Student: The target is the (p)ppGpp synthase/hydrolase of Pseudomonas syringae: MSTSAPQPLYNKAWLFASQAHIGQKMTGSDLPYTTHVAMVANELIFAHHEESVGAFEVALPAALLHDVLEDTPVTQDQLAEAFGAEVASTVACLSKNRKRLMNPTFPAGN

The starting design is a 72-residue minibinder: SIYDVFAFDAIMGAAAILNTPNKRPGVDLDRLIDRLLERASRILRENPDMSPEKRRALANLKRAYEEYKRSQ

Folding the sequences together gives this model.
């Protein structure tokens, strides 16, 4: 059983992401970028309420942090220190997969 | 609308996270991912002006998800 409670974990990750993304806006809007990451996390919360998403204690912070490596000076080591190695490696994996998913001809193995 | 773009992007992010390899093999995420992908597809149908990049991203995620399922 996980020892992490979801509300403190959400708040920690969202505040971390909010500081990292200061000044960044959603495309075509004056809304802060942290609006987007909260919406991703909310989708996972609603899904988890319907049926388990597996490692929720990893997926929830990963959703809030998923662009910090791509868009900010935050490093994987800083993520690992704040959230643990599994969260940090998941965010790194999402960053690589995101480039692959957005590029229709992106070669394998990058 | 731009709010539909925000919803699409959030749904895509959630589906991508669920499609990341999971270390807990007893968990079946197929129904959750299917529902997310259908919601994203509906948004595209309702927003024909949405960028070609968004359309490609959904197609690529569906392909990645199908490849994962076949590897199981």
């Amino acid at each position: 059983m996980s020892t992490s409670a979801p509300q403190p974990l959400y708040n920690k990750a969202w505040l971390f992401a909010s500081q990292a993304h200061i000044g960044q806006k959603m495309t075509g809007s004056d809304l802060p970028y942290t609006t987007h990451v909260a919406m991703v996390a909310n989708e996972l919360i609603f899904a988890h309420h319907e049926e388990s998403v597996g490692a929720f204690e990893v997926a929830l912070p990963a959703a809030l942090l998923h662009d910090v490596l791509e868009d900010t000076p935050v490093t994987q080591d800083q993520l690992a220190e704040a959230f643990g190695a599994e969260v940090a490696s998941t965010v790194a994996c999402l960053s690589k997969n995101r480039k692959r998913l957005m590029n229709p001809t992106f070669p394998a193995g990058n | 609308s731009i709010y539909d773009v925000f919803a699409f992007d959030a749904i895509m992010g959630a589906a991508a996270i669920l499609n990341t390899p999971n270390k807990r093999p007893g968990v079946d995420l197929d129904r959750l991912i299917d529902r997310l992908l259908e919601r994203a597809s509906r948004i595209l149908r309702e927003n024909p002006d949405m960028s070609p990049e968004k359309r490609r991203a959904l197609a690529n995620l569906k392909r990645a998800y199908e490849e994962y399922k076949r590897s199981q």

Where does it sit?

Tutor: All structures and outcomes here are computed predictions, untested by experiment. The binder's helix 1 lays F6, A10, A14, I17 and L18 along a largely nonpolar target surface including M26, M39, V40, L44 and L94. A loop follows, helix 2 pairs arginines with target E43 and E51, and helix 3 reaches target L101. From here on, replacements are in the binder, and the residues contacted are the target's.

Student: What about N to Y at position 22 and R to F at position 24, in the loop?

Tutor: N22 grazes V53, G54 and A55; R24 touches A55 and forms a salt bridge with E57. Predicted affinity falls sharply. No reliable pose emerges, so contacts cannot explain why.

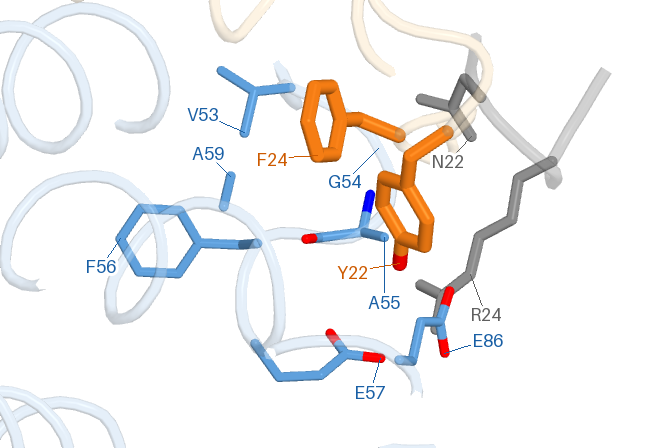
Binder Y22 and F24, overlaid on the earlier pose near target A55 and E57, with old side chains gray, new ones orange and target residues blue. In every panel, a dashed line is a polar contact in that particular model; a bond that most other predictions lack is treated as absent in the text.

Student: And P to L at position 25, V to P at position 27 and A to F at position 57?

Tutor: In the loop, P25 has no steady partner and V27 touches G54; on helix 3, A57 brushes M102. This variant comes out ahead in the prediction and becomes the baseline. L25 meets A55 and A59, P27 loses contact, and F57 covers L101 and M102. Added nonpolar contact may help, though no single replacement can take credit.

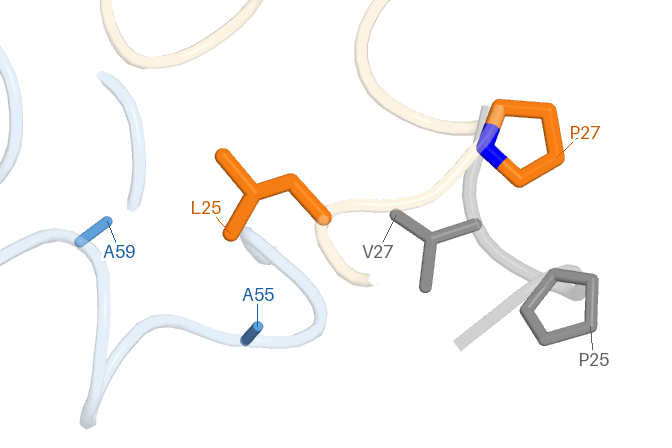
Binder L25 and P27 with target A55 and A59, the old binder overlaid on the new pose.

Student: What of L to K at position 25, N to F at position 60 and R to L at position 63?

Tutor: L25 rests on A55 and A59. On helix 3, N60 hydrogen-bonds to the L101 backbone, and R63 touches F106 and A108. The predicted effect is strongly negative, with no dependable placement. Phenylalanine cannot supply that hydrogen bond, which may contribute.

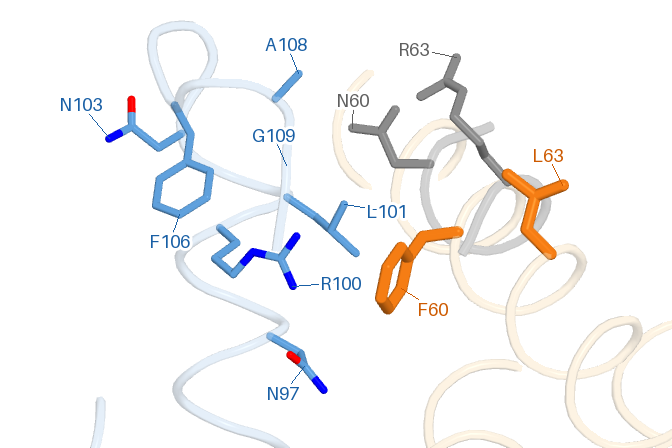
Binder F60 and L63 near target L101, F106 and A108.

Student: How about S to N at position 1 and L to P at position 25?

Tutor: Terminal S1 has no steady contact, while L25 lies against A55 and A59. Predicted affinity rises, making this the baseline. N1 stays free. The restored proline touches V53, A55 and A59, and backbone hydrogen bonds join it to A55 and binder G26 to V53. Its rigid ring may shape the loop for that pairing, a fit absent from the starting design.

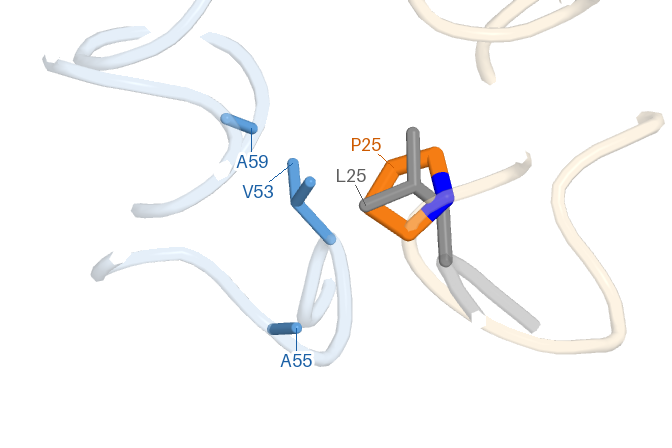
Binder P25, replacing leucine, beside target V53, A55 and A59.

Student: What about R to L at position 24, P to L at position 25 and A to E at position 64?

Tutor: R24 now lacks a steady partner, P25 pairs with A55, and A64 on helix 3 skims L101 and F106. This is expected to be a weaker binder. L24 makes only glancing contacts and E64 pairs with R100, but the A55 hydrogen bond disappears, as does binder K23's salt bridge to E86. The loop probably sits less well.

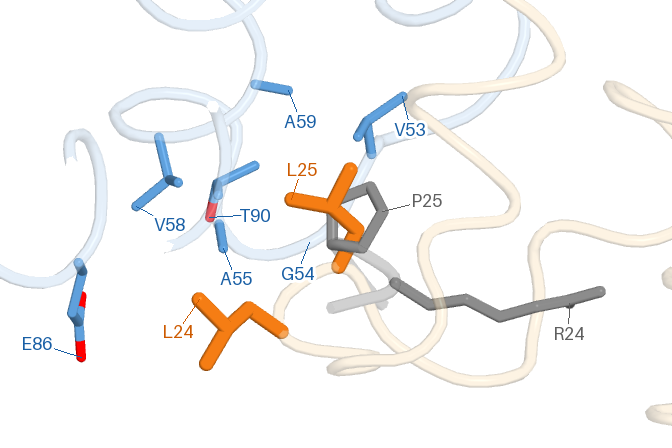
Binder L24 and L25 near target A55, A59 and E86.

Student: And F to R at position 6 with P to V at position 21?

Tutor: F6 nestles among M26, S29, L31 and M39; P21, in the loop, touches N97. The variant comes out far behind in the prediction. R6 keeps M26 and hydrogen-bonds to the T27 backbone, while V21 meets A55. A charged side chain probably suits this greasy patch poorly.

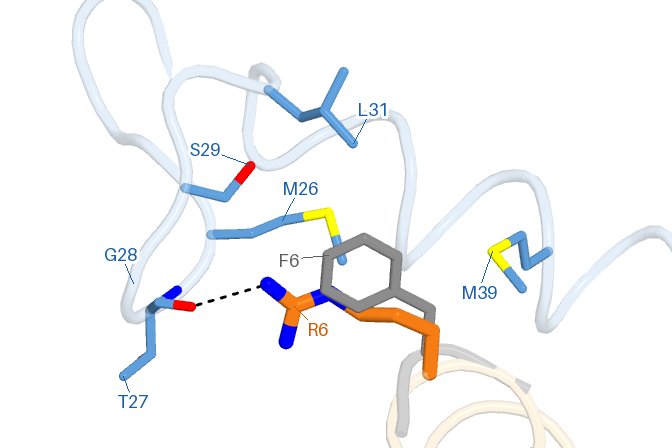
Binder R6, replacing phenylalanine, near target M26, T27 and M39.

Student: What happens with D to P at position 9, A to F at position 10 and L to F at position 36?

Tutor: On helix 1, D9 grazes H36 and A10 fits against M39 and V40; L36 on helix 2 brushes E43. These are expected to reduce affinity greatly, and the pose is uncertain. Proline may disrupt the helix, or the rings may lack room.

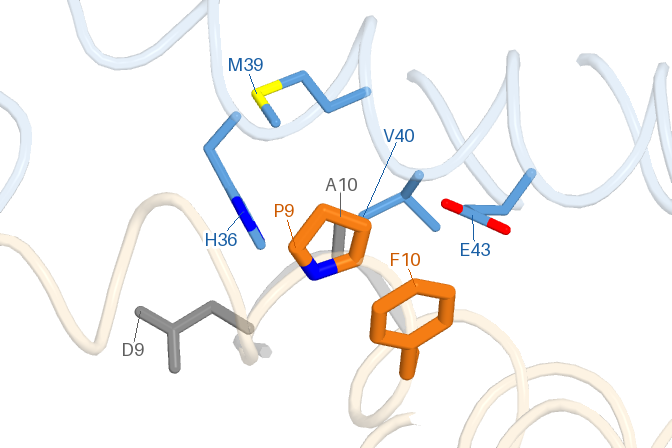
Binder P9 and F10, overlaid on the earlier pose near target H36, M39 and V40.

Student: What about just P to L at position 25 and A to E at position 64?

Tutor: P25 touches V53, A55 and A59, while A64 skims L101 and F106. Predicted affinity falls. L25 makes backbone hydrogen bonds with G54 and A55, and E64 pairs with R100, but binder G26 loses its bond to V53. That loss may matter, though the contacts give no clear explanation.

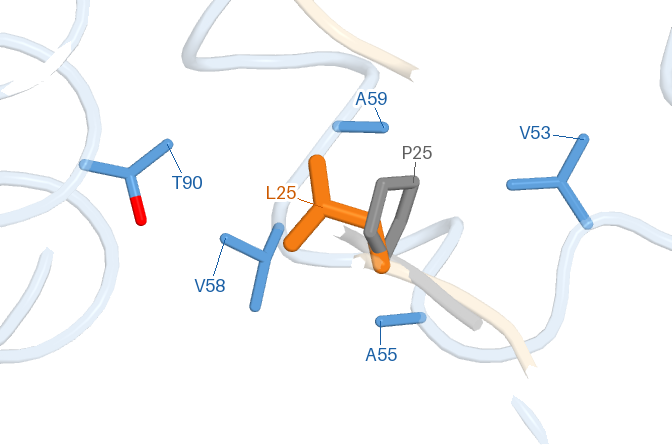
Binder L25, replacing proline, near target A55, V58 and A59.

Student: And F to R at position 6, L to F at position 36 and A to E at position 64?

Tutor: F6 occupies the patch around M26 and M39; L36 and A64 lightly touch E43 and L101, respectively. This is expected to be a much weaker binder. It has no trustworthy pose, so blaming the lost ring is only an inference.

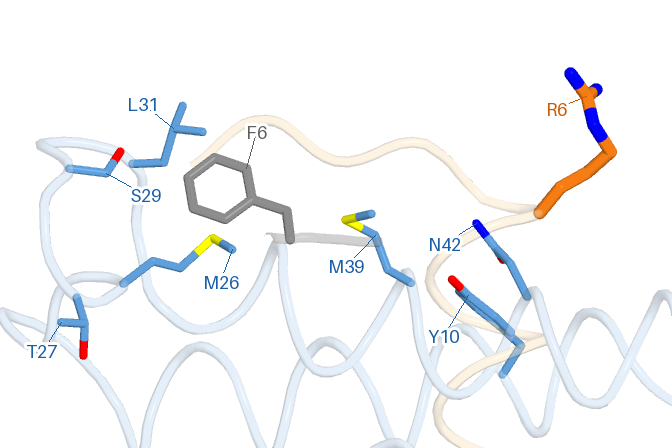
Binder R6, overlaid on the earlier pose near target M26, L31 and M39.

Student: How about F to R at position 6, P to V at position 21 and E to A at position 53?

Tutor: F6 covers that same patch, P21 meets N97, and E53 on helix 3 has no steady partner. Predicted affinity falls steeply. R6 reaches M26, T27 and M39 but loses S29 and L31; V21 touches A55, and A53 stays free. Arginine seems a poor substitute even when it reaches both methionines.

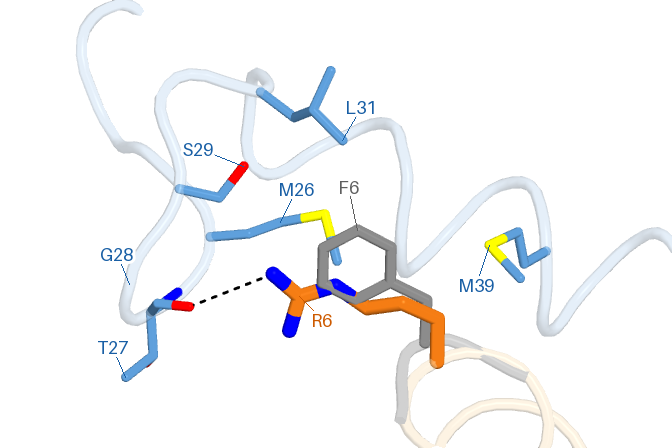
Binder R6, replacing phenylalanine, with target M26, T27 and M39.

Student: What of F to K at position 6, L to M at position 32 and L to M at position 61?

Tutor: F6 lies on the methionine patch, L32 on helix 2 contacts A47 and E51, and L61 on helix 3 grazes L101. The prediction puts this far behind, without a reliable pose. Lysine plausibly shares arginine's difficulty.

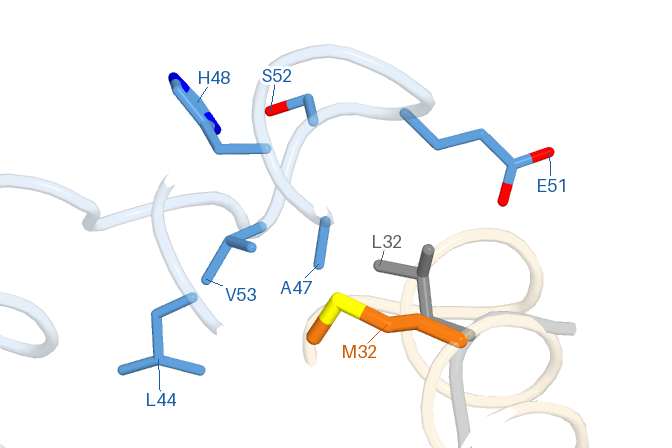
Binder M32, overlaid on the earlier pose near target A47 and E51.

Student: And F to M at position 6, A to Q at position 14 and N to M at position 60?

Tutor: F6 covers its patch, A14 sits against E43 and L44, and N60 hydrogen-bonds to the L101 and N103 backbones. The predicted effect is severely negative. Placement is uncertain, leaving the missing ring, crowding and lost hydrogen bonds all possible causes.

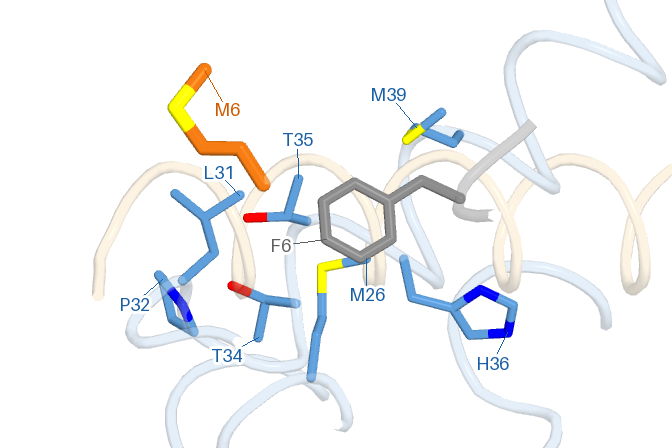
Binder M6, overlaid on the earlier pose near target M26, L31 and M39.

Student: What about A to I at position 7, K to R at position 23 and A to E at position 64?

Tutor: A7 on helix 1 brushes M39, and A64 skims L101. K23, in the loop, pairs with E86, hydrogen-bonds to S89 and lies along T90 and C93. The variant comes out behind in the prediction. I7 still only brushes M39 and E64 pairs with R100, but R23 has no steady contact. Positive charge alone seems insufficient there.

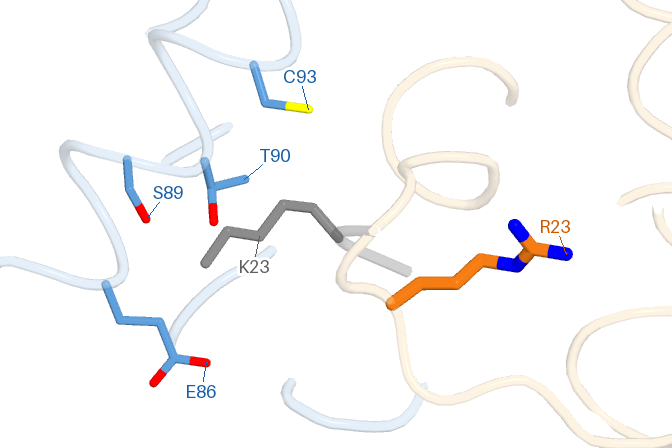
Binder R23, replacing lysine, with target E86, S89, T90 and C93.

Student: And F to R at position 6 with G to A at position 13?

Tutor: F6 rests on the methionine patch; G13, further along helix 1, grazes V40. The pair is expected to reduce affinity sharply. No dependable pose separates losing the ring from adding a methyl group.

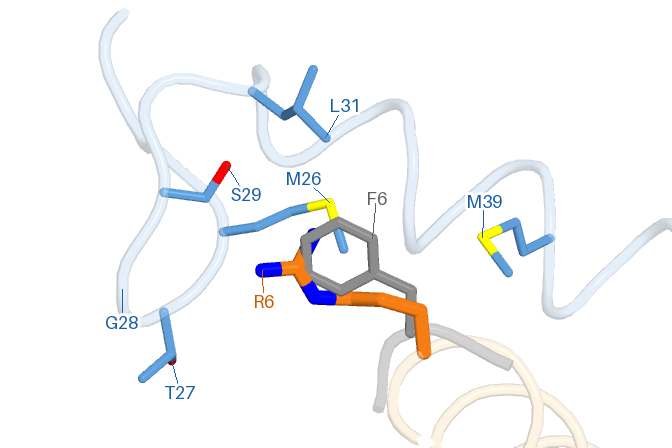
Binder R6, replacing phenylalanine, with target M26, S29 and L31.

Student: How about P to L at position 25 with L to F at position 36?

Tutor: P25 pairs with A55, and L36 only brushes E43. Predicted affinity falls a long way. The binder shifts: F36 presses against E43, L25 loses contact, and binder A14, L18 and T20 each lose a partner. The larger ring may be displacing the interface.

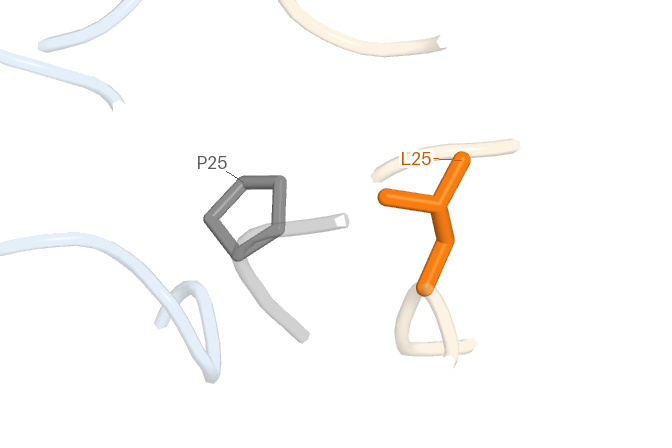
Binder L25, replacing proline, with the old binder overlaid on the new pose.

Student: What of P to L at position 21, L to P at position 32 and F to E at position 57?

Tutor: P21 touches N97, L32 meets A47 and E51, and F57 covers L101 and M102. Predicted affinity is about unchanged, so the baseline stays. In a shifted pose, L21 finds A59 and T90, P32 meets V53, and binder E57 has no steady partner. New contacts may offset those lost.

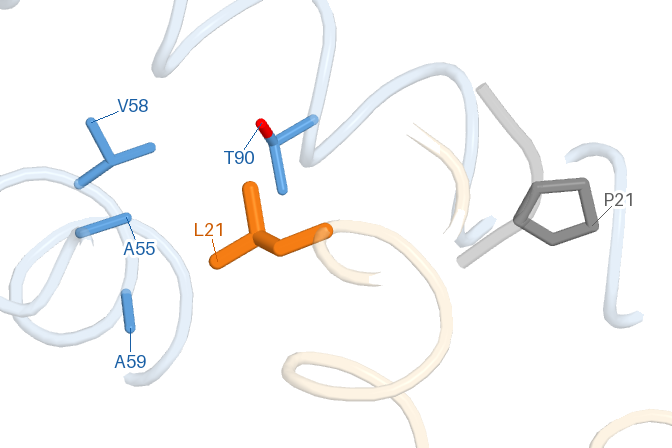
Binder L21 near target A59 and T90, the old binder overlaid on the new pose.

Student: And F to R at position 6 with A to E at position 64?

Tutor: F6 contacts M26, S29, L31 and M39; A64 skims L101 and F106. A much weaker binder is expected. R6 bonds to the T27 backbone but loses S29 and L31, and E64 merely grazes L101. The hydrogen bond apparently cannot repay the lost packing.

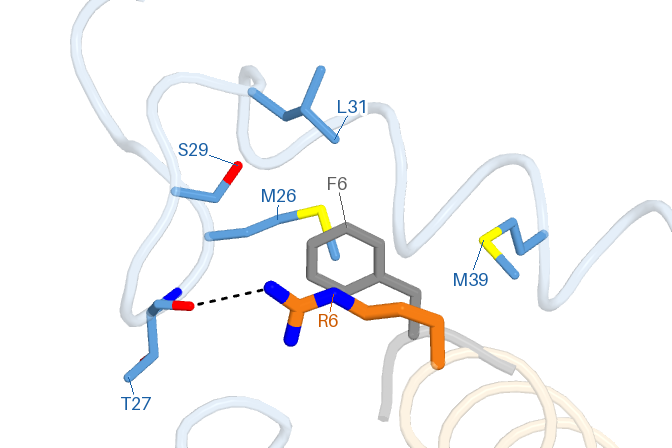
Binder R6, replacing phenylalanine, beside target M26, T27 and M39.

Student: What about A to S at position 14, L to Y at position 32 and R to K at position 39?

Tutor: A14 touches E43 and L44, L32 meets A47 and E51, and R39 on helix 2 pairs with E43. This comes out far behind in the prediction. K39 keeps the salt bridge, and Y32 touches A47 and E50 and bonds to the E43 backbone. However, binder positions 14 and 17 both lose L44, suggesting a loosened helix 1.

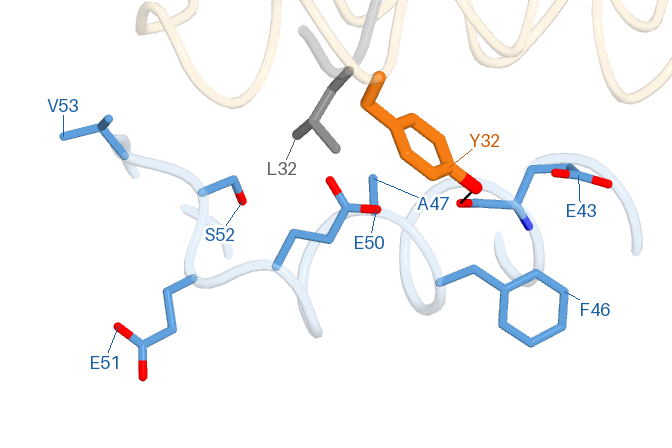
Binder Y32, replacing leucine, near target E43, A47 and E50.

Student: Which design is best overall?

Tutor: The baseline carrying N1, P27 and F57, with P25 restored, is predicted to bind far better than the start: NIYDVFAFDAIMGAAAILNTPNKRPGPDLDRLIDRLLERASRILRENPDMSPEKRRFLANLKRAYEEYKRSQ

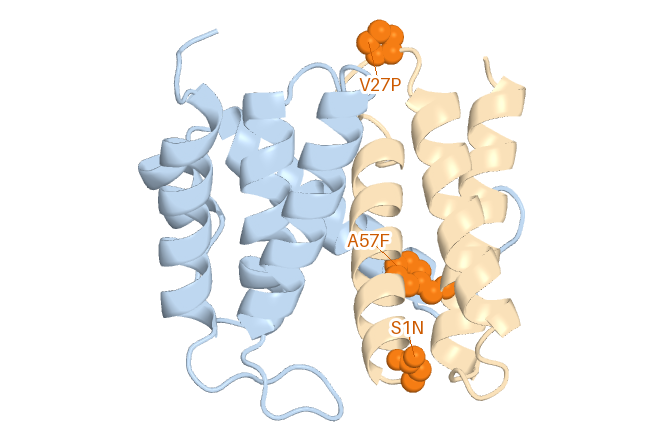
The final complex, target pale blue and binder pale orange, with side chains that differ from the start as orange spheres.

Student: So what does this target want?

Tutor: The predictions favor a nonpolar face on helix 1: aromatic F6 against target M26, L31 and M39, small A10 and A14, and aliphatic I17 and L18 against target L44. In the binder's loop, they favor K23 reaching target E86, and P25 and G26 pairing with the target backbone at A55 and V53. Binder R31 and R39 complement target E51 and E43, while binder F57 and N60 offer packing and hydrogen bonds around target L101, although a shifted pose does about as well without F57.

They disfavor variants with charge at binder position 6, added bulk at 10 or 36, or glutamate at 64, even when it gains a salt bridge. Since these replacements always come with others, each individual preference remains an inference.